The surface this nanobody covers is mostly one face of a helix, charged at one end and lined with small side chains at the other, together with nearby loops. It belongs to Myb/SANT-like DNA-binding domain-containing protein 3 from Pleocyemata, and the sequence shown may be a single domain of that protein. Nothing here is measured in a laboratory: every structure and every outcome is computed.

Target sequence: MAEYGEGAEGRRKWFIPYEKKVLTALIEQHKDVVECKKRDGASNREKEKVWEVIAAQFSAHPSTQARTSRELRRCWENMKARAKKALDR

Starting nanobody: EVQLVESGGGLVQAGGSLRLSCAASGFTVSSNVMTWYRQAPGKEREWVAAILTDGSTFYADSVKGRFTISRDNSKNTVYLQMNSLKPEDTAVYYCNVLLQLPSGDSATYWGQGTQVTVSS

Structure prediction before any mutation:
Amino acid sequence: MAEYGEGAEGRRKWFIPYEKKVLTALIEQHKDVVECKKRDGASNREKEKVWEVIAAQFSAHPSTQARTSRELRRCWENMKARAKKALDR
Amino acid sequence: EVQLVESGGGLVQAGGSLRLSCAASGFTVSSNVMTWYRQAPGKEREWVAAILTDGSTFYADSVKGRFTISRDNSKNTVYLQMNSLKPEDTAVYYCNVLLQLPSGDSATYWGQGTQVTVSS
């Protein structure tokens, strides 16, 4: 376990394949909320809370860089977009 | 200096209860996501519970209905009330915080852990 925060080490801009696997597993654990299609304010706030939990879980994983909920949401959106593109080929 | 100190662990019989404490310094617990983890011998560290800045709580399925995370902002302390304990709950329990640094980066900090042993 790292005793010091990741701020003392260099940070990567990109996600490595292992990190994408970790993120995907965490999203699966929370899929009912993360992939909810409702757009009302209560559903959006619940989704935001779950992404904060995912960020805490991801960042506590021993083989990941600490990331914000915003960074992880963006990563997930990009992964979905690439998967859709592959299907539409 | 960011510091997290867990306490309250011990030996308890199955069905019993314990309350763990995580005393924090160097940051405000109510302004950050606070999390409990546990690690049993030979196993990977497992997420247990989280309390968000607005007080919302989240739990792993294995502990829902038995464990309660809470905080006392006047003492800058987070708690984990553990009821109906099972031998499977035996582990070292760790407190964790995800902070946003002035640089804009995030960093995680851990306590040293407190041992919980549940005998059958």
């Amino acid at each position: 376990m790292a005793e010091y925060g990741e701020g003392a080490e260099g940070r990567r801009k990109w996600f490595i394949p292992y990190e994408k696997k970790v993120l995907t597993a965490l999203i699966e654990q929370h899929k009912d909320v993360v992939e909810c299609k409702k757009r009302d304010g209560a559903s959006n706030r619940e989704k935001e809370k779950v992404w904060e939990v995912i960020a805490a879980q991801f960042s506590a994983h021993p083989s990941t860089q600490a990331r914000t909920s915003r960074e992880l949401r963006r990563c997930w959106e990009n992964m979905k977009a690439r998967a859709k593109k592959a299907l539409d080929r | 200096e960011v510091q997290l100190v867990e306490s309250g662990g011990g030996l308890v019989q199955a069905g019993g209860s314990l309350r763990l404490s995580c005393a924090a310094s160097g940051f405000t617990v109510s302004s950050n996501v606070m999390t409990w983890y546990r690690q049993a011998p030979g196993k990977e560290r497992e997420w247990v519970a989280a309390i968000l800045t607005d007080g919302s709580t989240f739990y792993a399925d294995s502990v829902k209905g038995r464990f309660t995370i809470s905080r006392d902002n006047s003492k800058n302390t987070v708690y984990l009330q553990m009821n109906s304990l099972k031998p499977e709950d035996t582990a070292v329990y760790y407190c964790n915080v995800l902070l946003q640094l002035p640089s804009g980066d995030s960093a995680t900090y851990w306590g040293q852990g407190t041992q919980v042993t549940v005998s059958s």

Residues are numbered sequentially along each chain, without an antibody numbering scheme. In the starting model, binder CDR2 gathers around target K49, with a salt bridge from D54, a hydrogen bond from S56, and packing from L52 and F58. Framework residues W47, Y37 and W110 cover target V53, Q57 and A60. In CDR3, L98 and T108 lie against the helix, S106 rests on target A66, and D105 pairs with target R11. Each mutant is made from, and compared with, the best design so far, called the template.

The first mutant combines T28L in CDR1 with P102R in CDR3, and predicted binding is essentially unchanged. Neither position keeps a steady contact with the target before or after mutation, which plausibly explains the indifference. The starting design remains the template.

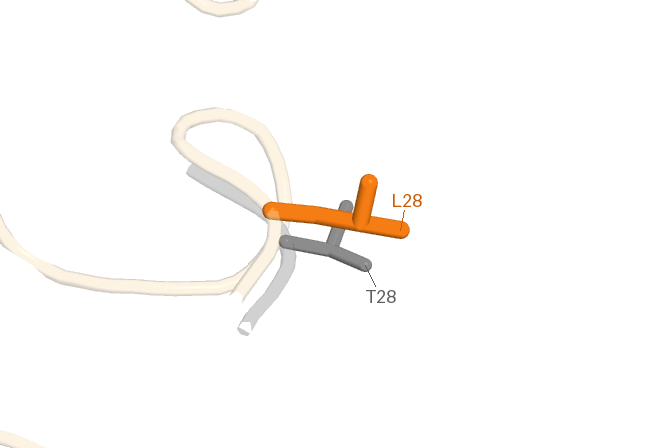
T28L, with no target residue near enough to draw; close-ups show the old side chain in gray, the new one in orange and target residues in blue. Here and below, any dashes link polar atoms that lie close in one sampled model; the description keeps to bonds found in a majority of the models.

Together, T35R, L98W and A107R are predicted to diminish binding greatly. In the template, L98 sits against target A55 and S59, while T35 and A107 only graze target A56 and A66. The mutant cannot be placed on the target with confidence. All three side chains grow, so crowding is a reasonable guess, though no single mutation can be blamed.

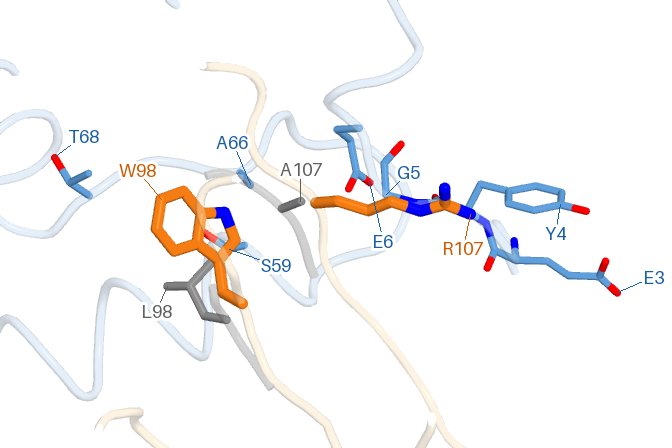
L98W and A107R laid onto the template's pose, with target residues including S59, A66 and T68.

A mutant carrying N96I, L98D and D105S, all in CDR3, also comes out far behind in the prediction. No reliable binding arrangement emerges. Serine cannot reproduce the salt bridge from D105 to target R11, and aspartate puts a charge where L98 meets an uncharged patch. Either could be costly, and the role of N96, which just brushes target A60, cannot be separated from theirs.

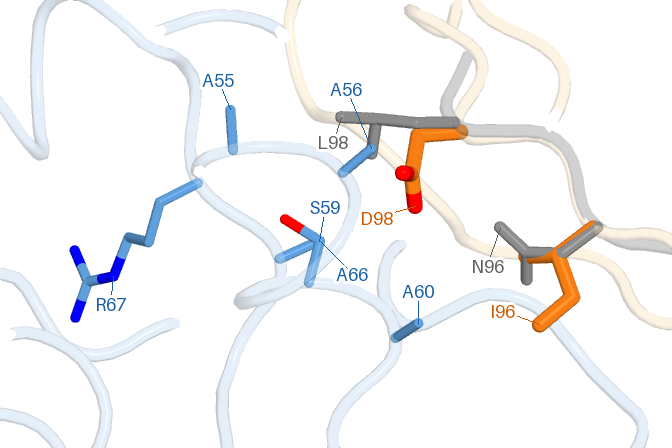
L98D and N96I laid onto the template's pose, near target A55, A56, S59 and A60.

The combination of V33T, F58Y and Q100R is predicted to boost binding. In CDR2, F58 lies against target K49, V50 and V53; tyrosine keeps the ring on K49 and V53 and adds a hydrogen bond to target E46. In CDR3, R100 reaches target T68, where glutamine has no lasting contact. T33 in CDR1, like valine, only skims target E52 and A56. Either new contact could contribute, and all three mutations enter the template.

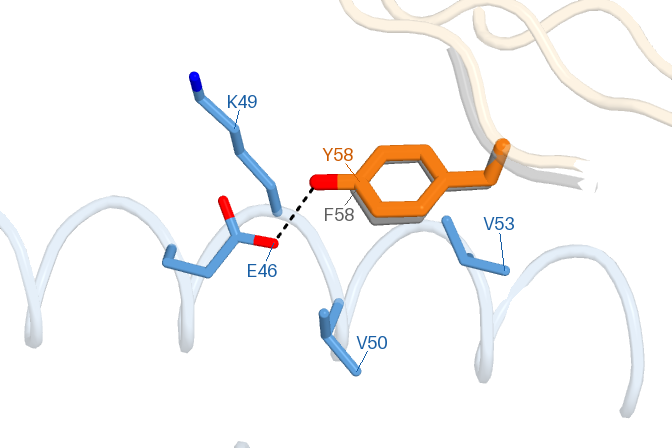
F58Y with target E46, K49, V50 and V53.

With L52W, G104Q and T108L, the nanobody is predicted to bind much more weakly. W52 keeps leucine's contact with target K49, reaches V53 and hydrogen-bonds to E52. L108 extends threonine's contact with target S59 to A60, while Q104 finds no steady partner. Binder T33 and Y37 also gain hydrogen bonds, but Y58 loses its bond to target E46 and L98 leaves target S59. The larger side chains may shift the fit, and the new contacts evidently do not compensate. The template is kept.

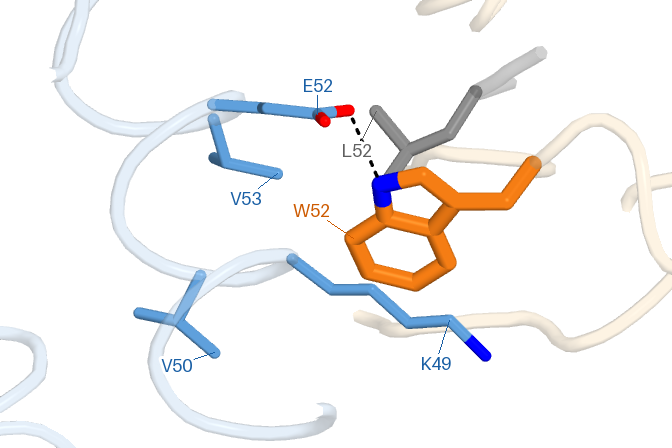
L52W with target K49, V50, E52 and V53.

On its own, D54N is predicted to diminish binding sharply. The template's aspartate forms a salt bridge with target K49, whereas the mutant has no dependable placement. Asparagine is nearly the same size and can still form hydrogen bonds, so the negative charge is probably what matters here.

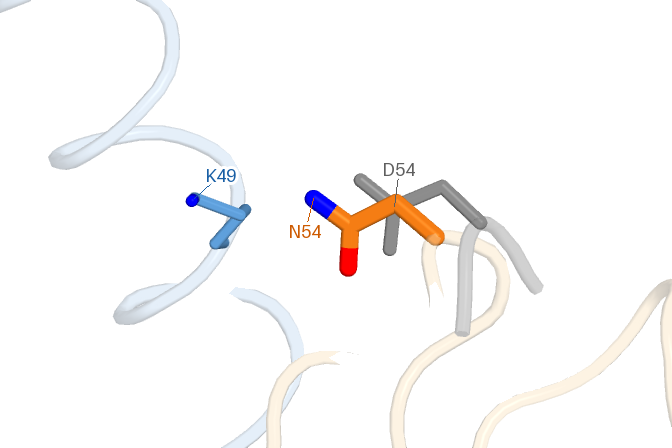
D54N beside target K49.

N96F makes no appreciable difference to predicted binding. Where asparagine only brushes target A60, the phenylalanine ring settles against A56, S59 and A60. There is apparently room for it, but the extra packing brings no gain, for reasons the contacts do not reveal. The template retains N96.

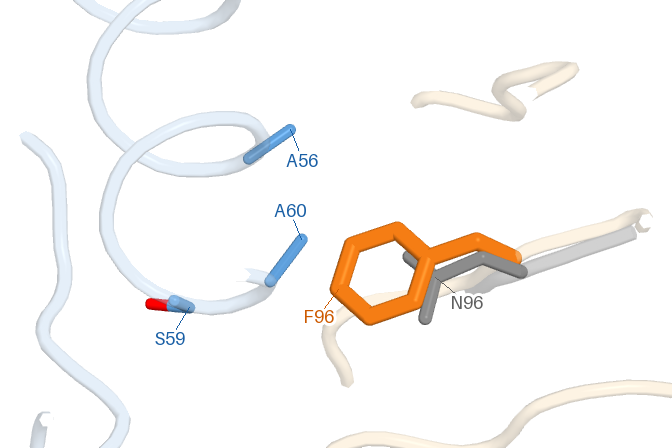
N96F with target A56, S59 and A60.

The single mutant S106R is predicted to bind more tightly. Serine touches only target A66, while arginine lies along the loop formed by A66, R67 and T68. Binder L98 also trades its contact with target S59 for one with A56. No salt bridge appears, so the benefit may come from the long side chain covering more of the loop. This mutant becomes the template.

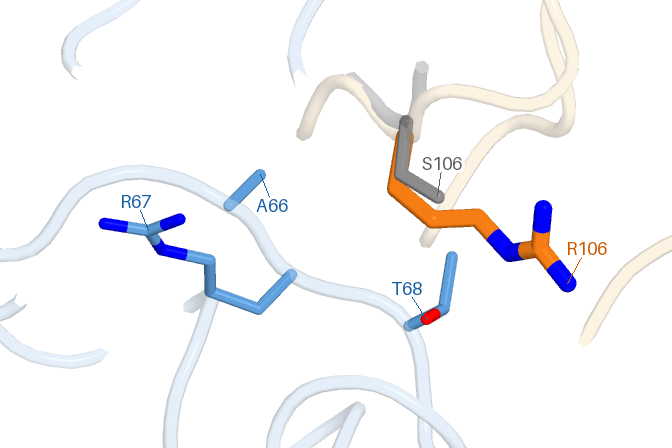
S106R with target A66, R67 and T68.

Pairing Y58I with R106T puts the design far behind in the prediction. Isoleucine lacks the ring and hydroxyl with which Y58 covers target K49, V50 and V53 and bonds to E46. Threonine is probably too short to follow the target loop as R106 does. The mutant's position on the target is uncertain, and the two effects cannot be told apart.

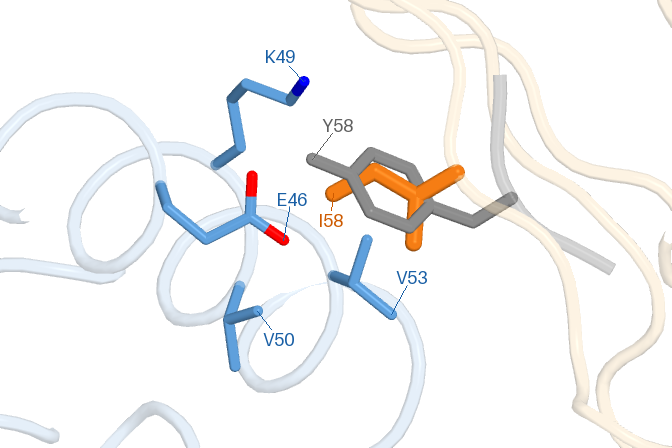
Y58I with target E46, K49, V50 and V53.

When Y58I is combined with G104H instead, the pair is again predicted to diminish binding greatly, and no trustworthy complex emerges. G104 in CDR3 only skirts target T68, though replacing a glycine could restrict the loop. Since R106 is intact here, suspicion falls on the shared loss of the tyrosine.

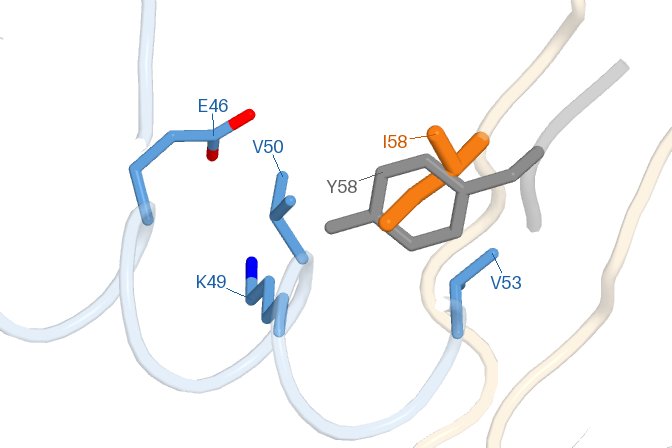
Y58I, from the mutant that also carries G104H, with target E46, K49, V50 and V53.

The mutant with D54Q and T108H is predicted to bind far more weakly. It too lacks a convincing placement. Glutamine removes the charge facing target K49, consistent with the result for D54N. Histidine adds bulk where T108 meets target S59, but its effect is hidden by the other mutation.

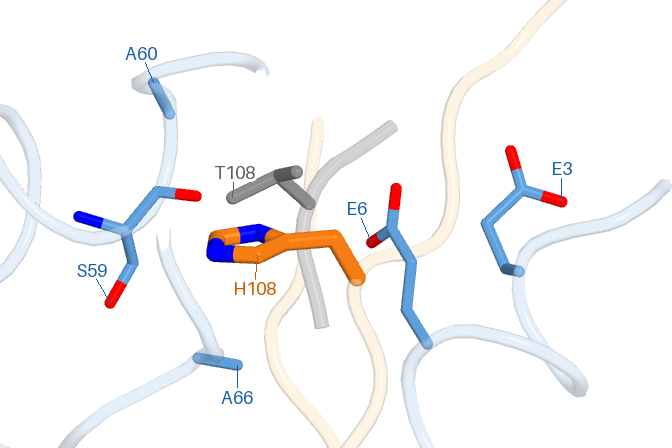
T108H with target residues including S59, A60 and A66.

T53S in CDR2, together with P102R in CDR3, comes out ahead in the prediction. Neither position has a persistent target contact in either design, so the contacts do not explain the gain. An effect on loop shape is conceivable. P102R made no evident difference alongside T28L, but that was on another template and does not establish T53S as the cause. Both mutations are carried forward.

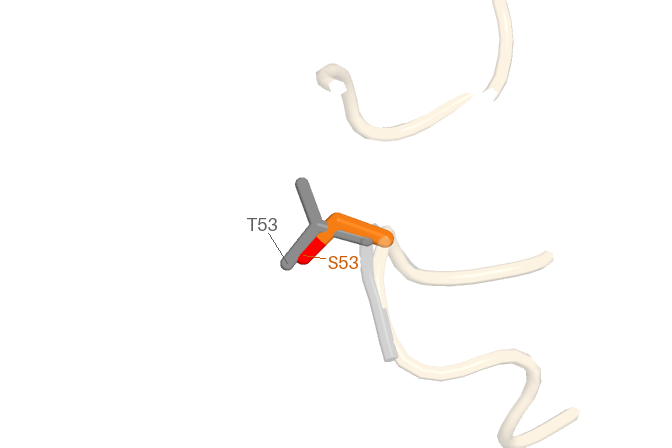
T53S, with no target residue close enough to be drawn.

Y58I alone is predicted to diminish binding severely. The template's tyrosine bonds to target E46 and packs against E46, K49, V50 and V53, whereas the isoleucine mutant cannot be positioned reliably. This mutation is therefore enough to account for the earlier losses that include it. Hydrophobicity does not seem to suffice, probably because a short, branched side chain cannot span the patch as a flat ring does.

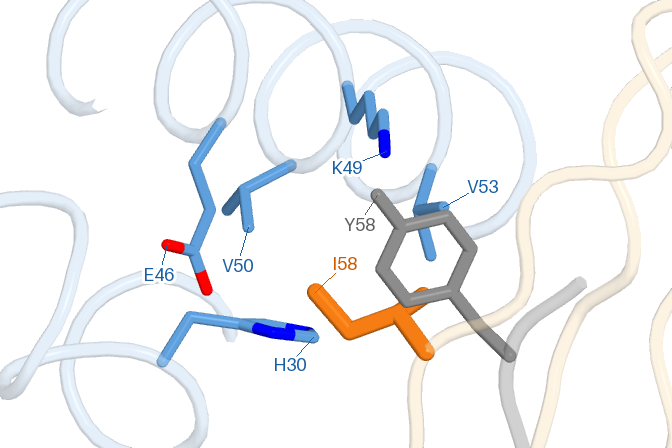
Y58I as a single mutation, with target residues including E46, K49, V50 and V53.

A mutant combining Y58V, R106F and T108V falls far behind in the prediction, and its binding arrangement is unresolved. Valine at 58 is smaller still than isoleucine and may explain the loss by itself. Little can therefore be learned about phenylalanine against the target's A66 to T68 loop, or about removing the T108 hydroxyl beside target S59.

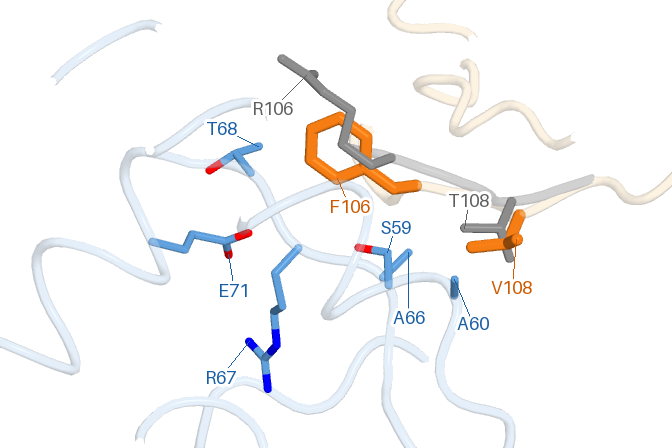
R106F and T108V laid onto the template's pose, with target residues including S59, A66, R67 and T68.

Restoring three starting residues through Y58F, R100Q and R106S gives a design predicted to bind much more weakly. F58 stays on target K49 and V53 but loses E46 and V50. S106 keeps target A66 and R67 and forms a backbone hydrogen bond to R11, yet no longer reaches T68. Q100 touches T68, although R100 has no steady contact in this template. The result supports the three replaced residues as a group, and the template stands.

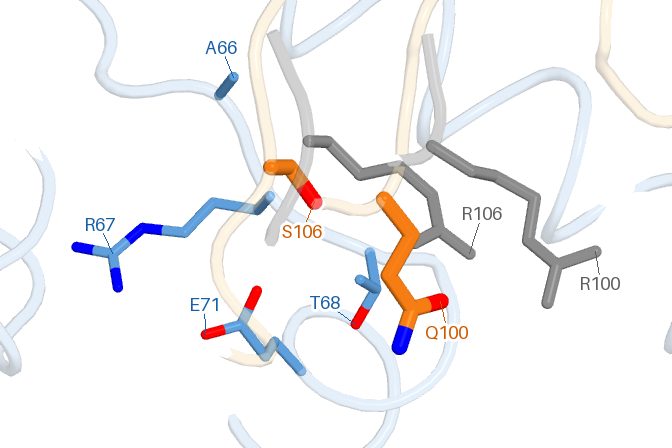
R106S and R100Q with target A66, R67, T68 and E71.

Y58W is predicted to diminish binding, though less drastically than Y58I. Tryptophan still covers target K49, V50 and V53, but contact with E46 disappears, as does the hydrogen bond from binder S56 to target K49. An aromatic ring seems to preserve the packing, while the size and hydroxyl of tyrosine better suit the polar partners around it. Y58 is retained.

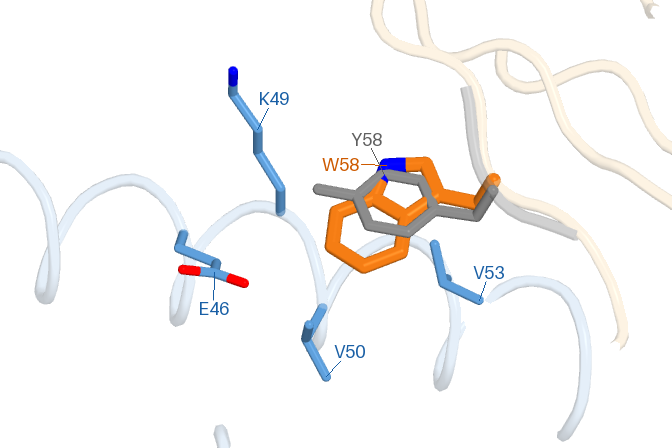
Y58W with target E46, K49, V50 and V53.

The best design overall carries V33T, T53S, F58Y, Q100R, P102R and S106R. It is predicted to bind much more tightly than the starting nanobody, and its interface is modelled with confidence.

Final nanobody: EVQLVESGGGLVQAGGSLRLSCAASGFTVSSNTMTWYRQAPGKEREWVAAILSDGSTYYADSVKGRFTISRDNSKNTVYLQMNSLKPEDTAVYYCNVLLRLRSGDRATYWGQGTQVTVSS

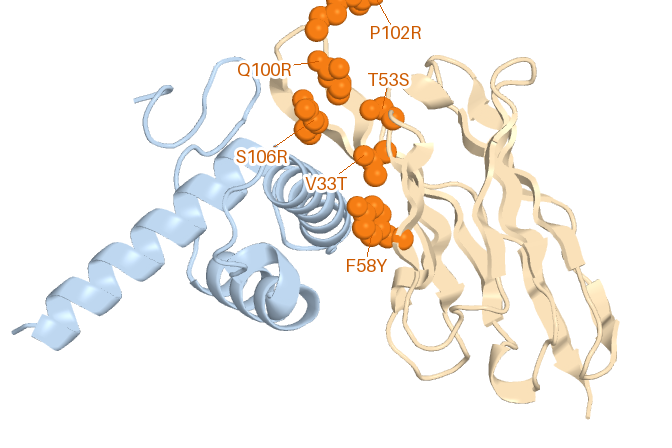
The whole final complex, with the target in pale blue, the binder in pale orange and the side chains that differ from the start as orange spheres.

The predictions favor a binder that holds both the charged end of the target helix and the loop beyond its other end. The clearest preferences are in CDR2: an aspartate at binder position 54 to pair with target K49, and a tyrosine at 58 to cover K49, V50 and V53 while bonding to E46. Neutral amides at 54 and branched aliphatic residues at 58 are best avoided, and tryptophan at 58 is a poorer substitute. In CDR3, a long side chain at 106 is favored, with arginine lying along target A66, R67 and T68.

Between and around these sites, the best model keeps binder W47 on target V53 and Q57, Y37 and W110 on target A60, S56 bonded to target K49, and D105 paired with target R11, although none is tested alone. Binder L52, L98 and T108 supply modest-sized side chains against the helix. Mutants that enlarge them, or put a charge at 98, fare poorly, but always in company with other mutations. Added bulk at 96 brings no predicted benefit, so the preference appears to be for matched charge and shape over extra contact alone.